Q: A lone arginine stands among alanines on one helix of the target site. The protein is 3-methyl-2-oxobutanoate hydroxymethyltransferase from Neisseria meningitidis, and the binder is a nanobody, numbered sequentially along its chain.

Target: MITVNTLQKMKAAGEKIAMLTAYESSFAALMDDAGVDVLLVGDSLGMAVQGRQSTLPVSLRDMCYHTECVARGAKNAMIVSDLPFGAYQQSKEQAFAAAAELMAAGAHMVKLEGGVWMAETTEFLQMRGIPVCAHIGLTPQSVFAFGGYKVQGRGGKAQALLNDAKAHDDAGAAVVLMECVPAELAKKVTESVSCPTIGIGAGVDCDGQVLVMHDMLGIFPGKTAKFVKNFMQGQSSIQAAVRAYVAEVKAKTFPAAEHIFAD

Starting nanobody: QVQLQESGGGLVQPGGSLRLSCAASGDTFSIKRVGWYRQSPGKQRELVATITNKDRADHVYSVKGRFTISRENAKNAWYLQMNSLKPEDTGVYYCHAISRGQGSSWGQGTQVTVSS

Here is the predicted structure of the unmutated complex.
Amino acid sequence: MITVNTLQKMKAAGEKIAMLTAYESSFAALMDDAGVDVLLVGDSLGMAVQGRQSTLPVSLRDMCYHTECVARGAKNAMIVSDLPFGAYQQSKEQAFAAAAELMAAGAHMVKLEGGVWMAETTEFLQMRGIPVCAHIGLTPQSVFAFGGYKVQGRGGKAQALLNDAKAHDDAGAAVVLMECVPAELAKKVTESVSCPTIGIGAGVDCDGQVLVMHDMLGIFPGKTAKFVKNFMQGQSSIQAAVRAYVAEVKAKTFPAAEHIFAD
Amino acid sequence: QVQLQESGGGLVQPGGSLRLSCAASGDTFSIKRVGWYRQSPGKQRELVATITNKDRADHVYSVKGRFTISRENAKNAWYLQMNSLKPEDTGVYYCHAISRGQGSSWGQGTQVTVSS
């Protein structure tokens, strides 16, 4: 069983955390058997499963449904579920009510998006027994405020990202997740916080990696990001592709230079 | 901590065979997965084959049917049998072990050269 304590031990030992999104029982079982450490029930289902143009329409009911599906398939992997847009940003009390529903549906941890301004909510949840994965950098639920999907933490904004990570770590976050952050900055964040870091588009020096299942299997019909490797290339089955992902994350051969952002 | 030592590389003609060995020492009971990787000059290390502690073996498509990964529990050893070798198989071959609670370990590599 992968627990918060297991993830801390993995960071201390230098064993990289392999994380993938999952949305239903068959892929959850497949990924668990392949040795994936953490399954993310991501609000990315809005785009990858529901065919929507953003994650914003995904409801708490959708997230609970998919969390239950994944929980029936996974035996060993930790389950992290996204708090969806509009279910938690208003107050820490709102966040707790939504998080409690996800935990009841089978999640072991919830993921929320936001920097320093969300640290109080992280602390509130952690103190009440709900582990938090704090998602900083590119936060898809803020896509319209950013004006698109852009690399975060370049130049003069690097200190703000470091402050975001530290605030969540001080608040007791179980994990800090960085999306689309320059690899050198992500390394600095990882070295400065006690909790494990997980990256997507943040370079090899994070304590773990995450990808969207549909991207890494080459089945997403839309445009895919620079940080995506298609693990079906060179493999003869889906099971082999997922086992290759786990192997390459832990061997530090993924992400490679072509999958990272420079400062 | 786990230490790994590869052996069995060498010079071979196209169509020939080699058997690589990876011997593990140290805390070998924690090893969950071993992979063989190769590195051609000027390229990054690439995965060739993996095997789990439940004997689930996977081979990348370019070597499937020609290479076979295996293990011998009694000797704490893993093997890569390489048949029908081609010039593009030339490179340094590394074994890599993933150990729960101890991180991961690489061997120093063994050179395989396929040329006439």

How does the nanobody sit there?

A: Every structure and outcome here comes from a prediction model, without experimental confirmation. The nanobody's framework lies along the helix bearing that arginine, R243. CDR2 forms salt bridges with the target's R243 and D33, while CDR3 reaches toward its E15 and K250.

Q: What do S99A, G101F and Q102S do in CDR3?

A: This variant outperforms the start in silico and becomes the best design so far. F101 keeps the glycine's backbone hydrogen bond to the target's E15 and adds a ring resting against T6, K9 and M10. Binder I98 also gains contact with target A247, while positions 99 and 102 remain peripheral. Covering nonpolar surface with the ring is a plausible benefit, though three mutations arrive together.

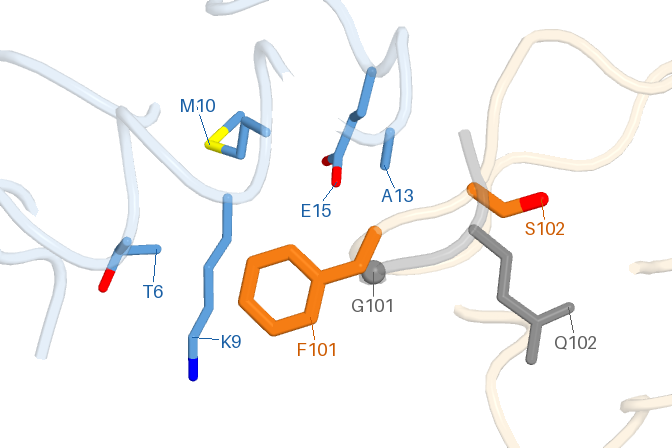
G101F and Q102S beside target T6, K9, M10, A13 and E15, with old side chains gray, new ones orange and target residues blue. Only one of the repeated predictions is pictured each time, with dashes for its possible hydrogen bonds; only those that persist from model to model count as bonds in the text.

Q: What about S104N, also in CDR3?

A: It comes out about level in silico and is not kept. The serine only grazes the target's G14, K250 and A251, and the asparagine finds no lasting partner. A new hydrogen bond from binder Q44 to target E258 brings no evident gain.

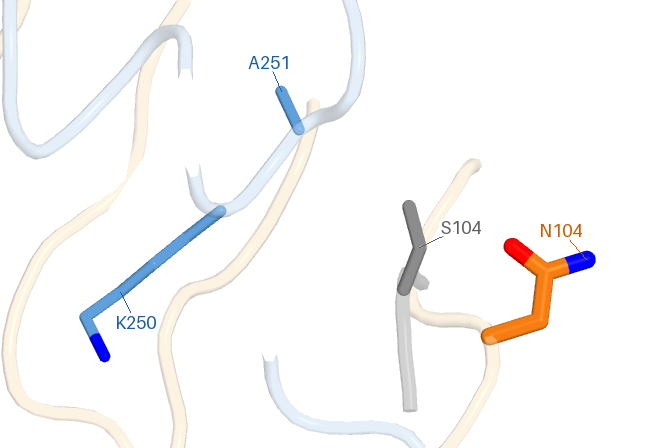
S104N near target K250 and A251.

Q: And R33K, R56H and R100Y, one in each CDR?

A: The variant underperforms by a wide margin in silico, and the model cannot place it reliably. Previously, binder R33 hydrogen-bonds to the backbone of target A34, R56 pairs with target D33, and R100 pairs with target E15 and D37. Losing several polar anchors at once may be the cause.

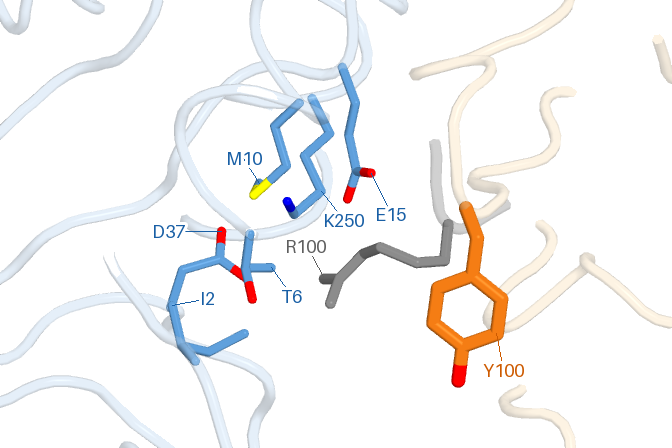
R100Y laid onto the earlier design's pose, near target M10, E15, D37 and K250.

Q: How does D58Q fare in CDR2?

A: It underperforms severely in silico, leaving the binding mode uncertain. D58 lies against the target's A240 and forms a salt bridge with R243. Glutamine can hydrogen-bond but is longer and neutral, which suggests that a short acidic side chain matters here.

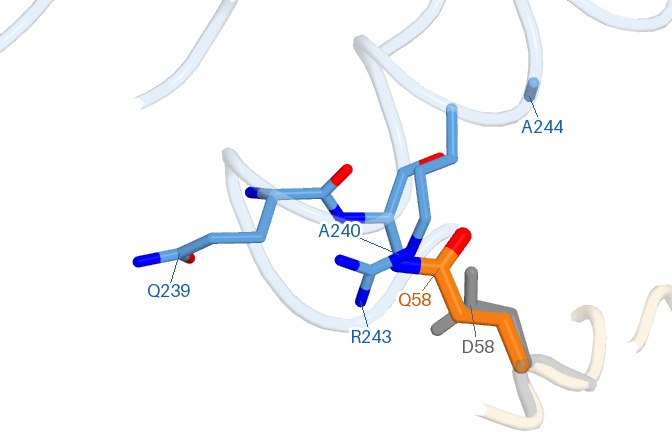
D58Q laid onto the earlier design's pose, near target A240, R243 and A244.

Q: What happens with A99S, R100M and S102Y?

A: In silico, they underperform the best design so far by a long way, with no dependable pose. A99 and S102 only skim the target, whereas R100 has two salt bridges that methionine cannot make. That loss may contribute, as may the bulk of the tyrosine.

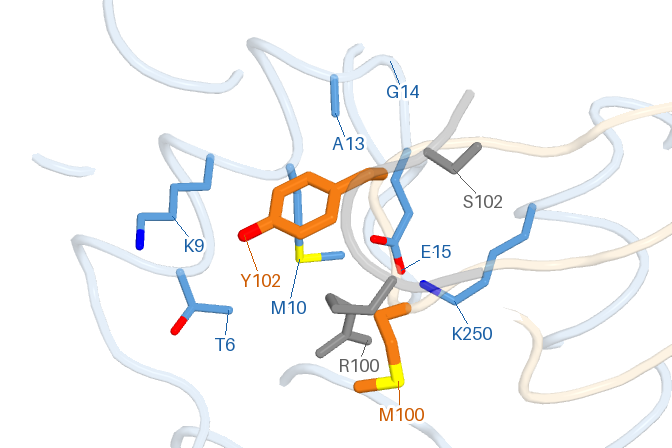
R100M and S102Y laid onto the earlier design's pose, near target A13, G14, E15 and K250.

Q: And A99L with R100T?

A: This pair underperforms heavily in silico, and its placement is unresolved. Leucine enlarges a residue that just brushes the target's E15, while threonine lacks the length and charge to replace arginine's salt bridges. Either could be responsible.

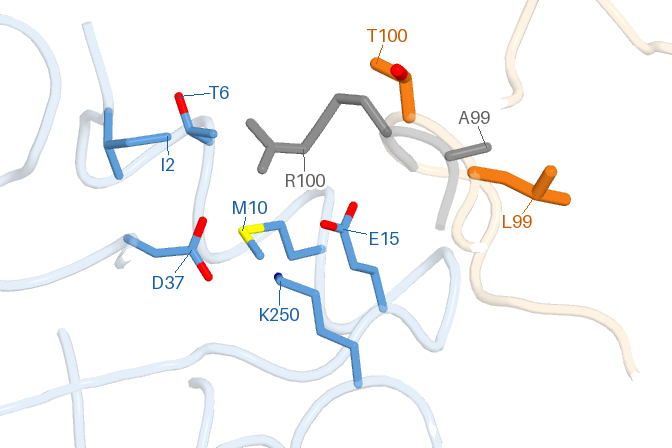
R100T and A99L near target M10, E15, D37 and K250.

Q: What does F101A do?

A: It greatly underperforms in silico. Alanine gives up the ring's contacts with the target's T6, K9 and M10 and the backbone bond to E15, merely grazing A13 and E15. Binder I98 also loses target A247, and G103 loses its backbone bond to target A13. This single mutation suggests that the ring both covers a patch and steadies CDR3.

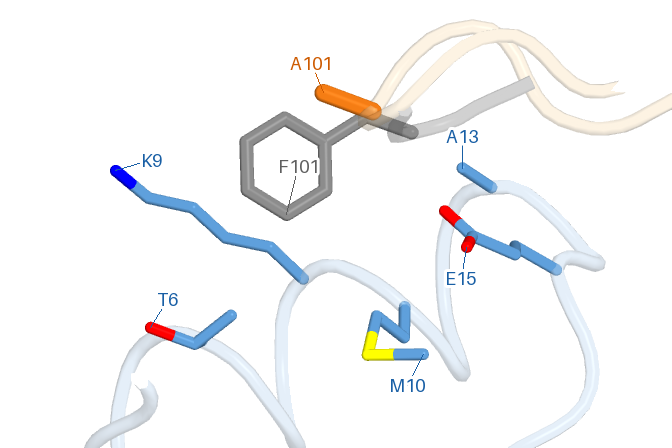
F101A beside target T6, K9, M10, A13 and E15.

Q: How about D58F with I98A?

A: The result is a large underperformance in silico. F58 still rests on the target's A240 but has no salt bridge with R243. In CDR3, I98 lies against target A247 and K250, while alanine only just reaches K250. Both a charge pair and nonpolar contact are lost, and their costs cannot be separated.

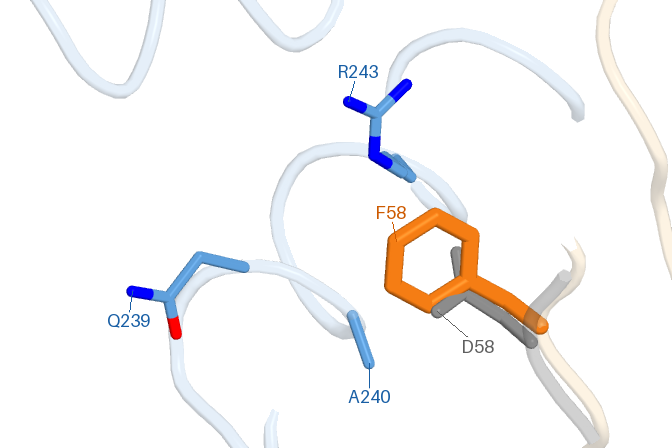
D58F beside target Q239, A240 and R243.

Q: What comes of R56K, H96L and R100A?

A: Together they underperform sharply in silico, and no trustworthy complex emerges. Lysine keeps the charge that pairs with the target's D33, leucine replaces a CDR3 ring lying against target A251, and alanine removes the bridges to E15 and D37. No one mutation can be singled out.

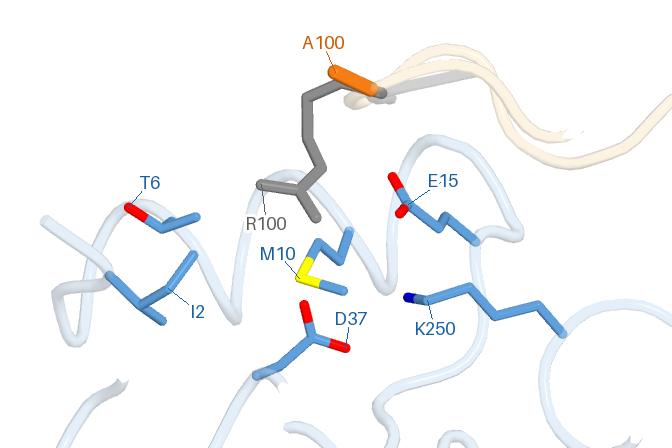
R100A near target M10, E15, D37 and K250.

Q: And D58Y, S102R and G103R?

A: The variant falls far behind, underperforming in silico without a settled pose. Tyrosine removes the charge facing the target's R243, consistent with the other replacements of D58. The arginines might also crowd CDR3, where G103 makes its backbone bond to target A13.

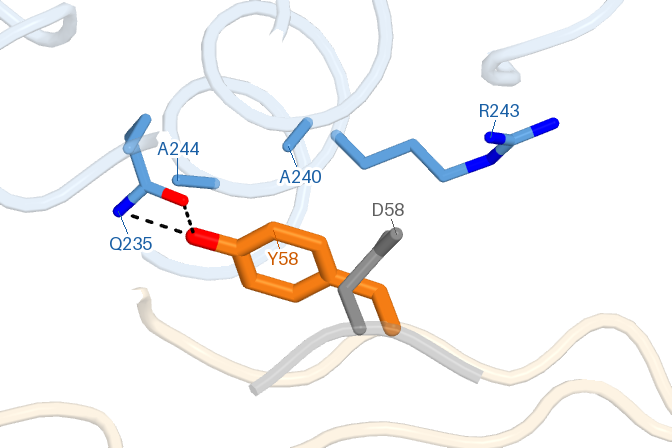
D58Y near target Q235, A240, R243 and A244.

Q: What about R33Y, A99R and R100K?

A: These underperform drastically in silico, and the model is unsure where the nanobody sits. Tyrosine replaces the hydrogen-bond donor to target A34, arginine adds bulk near E15, and lysine keeps the positive charge at 100 with a shorter reach. The old contacts do not reveal which matters most.

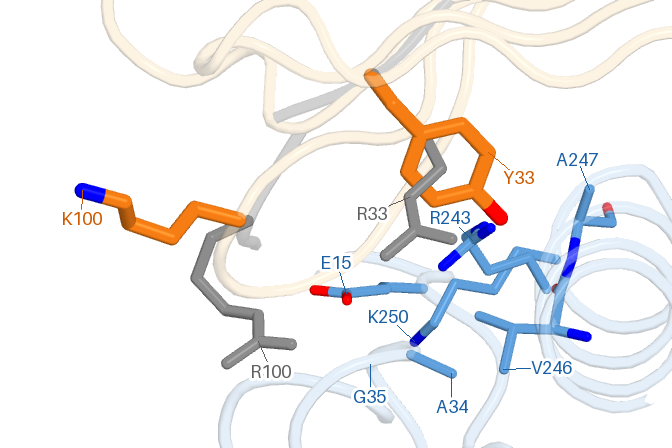
R33Y and R100K laid onto the earlier design's pose, near target E15, A34, R243 and A247.

Q: How do K32R and R56N fare?

A: They outperform the best design so far in silico, and both carry forward. Position 32 in CDR1 has no stable target contact before or after. R56 pairs with the target's D33 but sits close to the like charge of R243. Neutral N56 nestles against R243, and binder K54 takes over the bridge to D33. The bond from binder Q44 to target E258 also appears. Relieving repulsion while retaining a salt bridge may explain the gain, though neither mutation is tested alone.

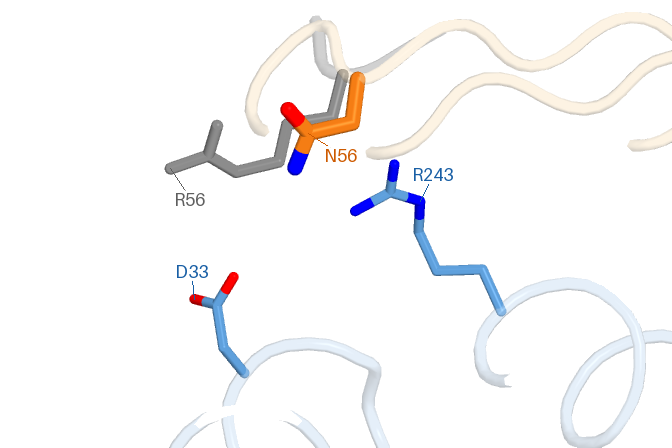
R56N beside target D33 and R243.

Q: And R100K with S104G?

A: In silico this is roughly a tie, so neither is kept. K100 only brushes the target's E15, losing both salt bridges but also the proximity to positively charged K250. Glycine gives up the serine's faint contacts. The effects at 100 might offset each other. In this background, those bridges appear dispensable, which cautions against blaming the earlier losses on R100 alone.

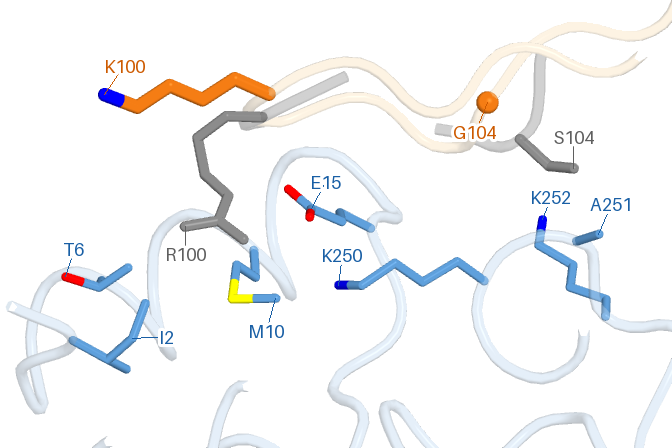
R100K and S104G near target E15, K250, A251 and K252.

Q: What does R33M do in CDR1?

A: The mutation outperforms in silico, giving a new best design so far. The hydrogen bond to the backbone of target A34 gives way to packing against R243 and A247. A flexible, neutral side chain probably suits the alanine and the arginine's hydrocarbon stem better than another positive charge does. The earlier lysine and tyrosine came with other mutations, so their own effects are unknown.

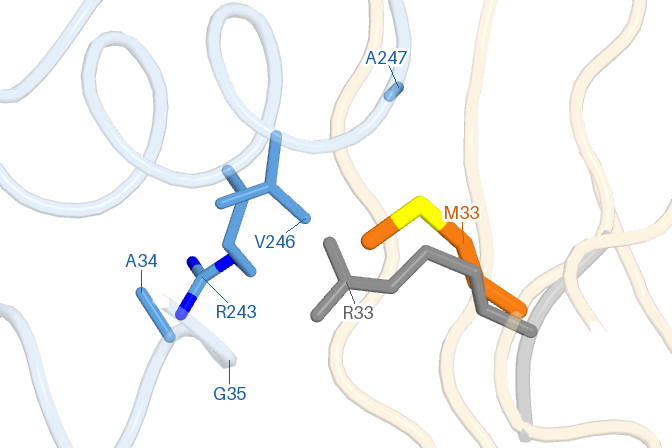
R33M beside target A34, R243, V246 and A247.

Q: What about F101W with S104H?

A: This variant underperforms in silico and is set aside. Tryptophan keeps the contacts with the target's T6, K9 and M10 and the backbone bond to E15, while H104 only skims K250. Binder I98 loses target A247, perhaps because the larger residues shift the loop, but the contacts do not settle the cause.

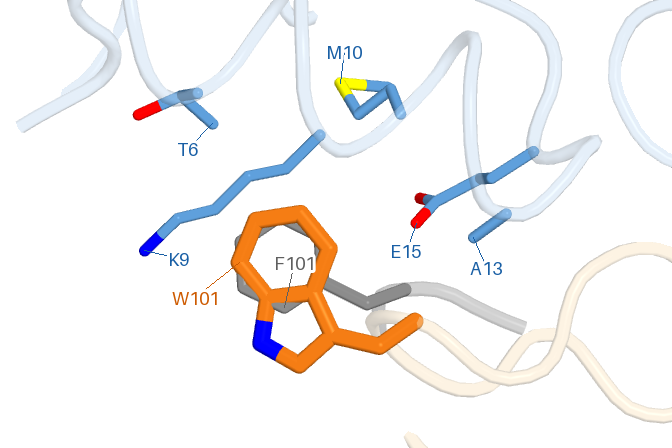
F101W beside target T6, K9, M10, A13 and E15.

Q: Which design is best overall?

A: The one carrying K32R, R33M, R56N, S99A, G101F and Q102S. It far outperforms the start in silico, with a confidently predicted interface.

Final nanobody: QVQLQESGGGLVQPGGSLRLSCAASGDTFSIRMVGWYRQSPGKQRELVATITNKDNADHVYSVKGRFTISRENAKNAWYLQMNSLKPEDTGVYYCHAIARFSGSSWGQGTQVTVSS

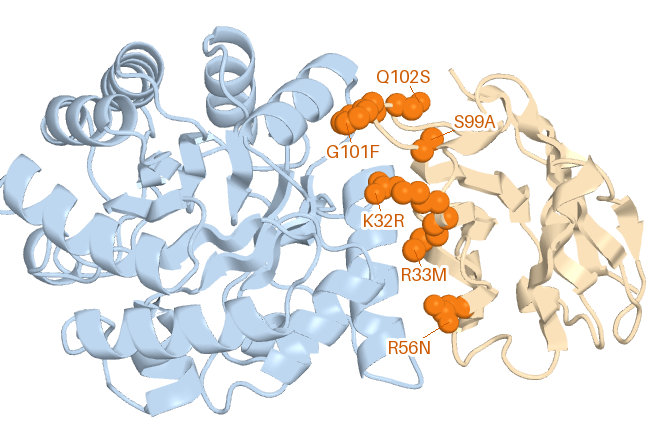
The whole final complex, with the target pale blue, the binder pale orange and side chains that differ from the start as orange spheres.

Q: What does this target want from a binder?

A: Around the target's R243, the predictions favor aspartate at binder position 58 for the salt bridge, flanked by neutral M33 and N56, with K54 supplying the positive charge for target D33. In CDR3 they favor phenylalanine at 101 over the target's T6, K9 and M10, nonpolar I98 against A247 and K250, and backbone bonds from 101 and 103 to E15 and A13.

The framework contacts persist, though no mutation tests them. Binder Y37 hydrogen-bonds to the backbone of target A247 and, with W106, covers A251 and T253. Binder L47 meets target A244, while Y61 and K64 bond to target G234 and S236.

The predictions argue against removing the charge at 58, shrinking 101 or placing positive side chains beside target R243. More tentatively, they disfavor neutral residues at 100 and added bulk at 99, 102 and 103, all seen only alongside other mutations. Changes at 104 show no predicted benefit.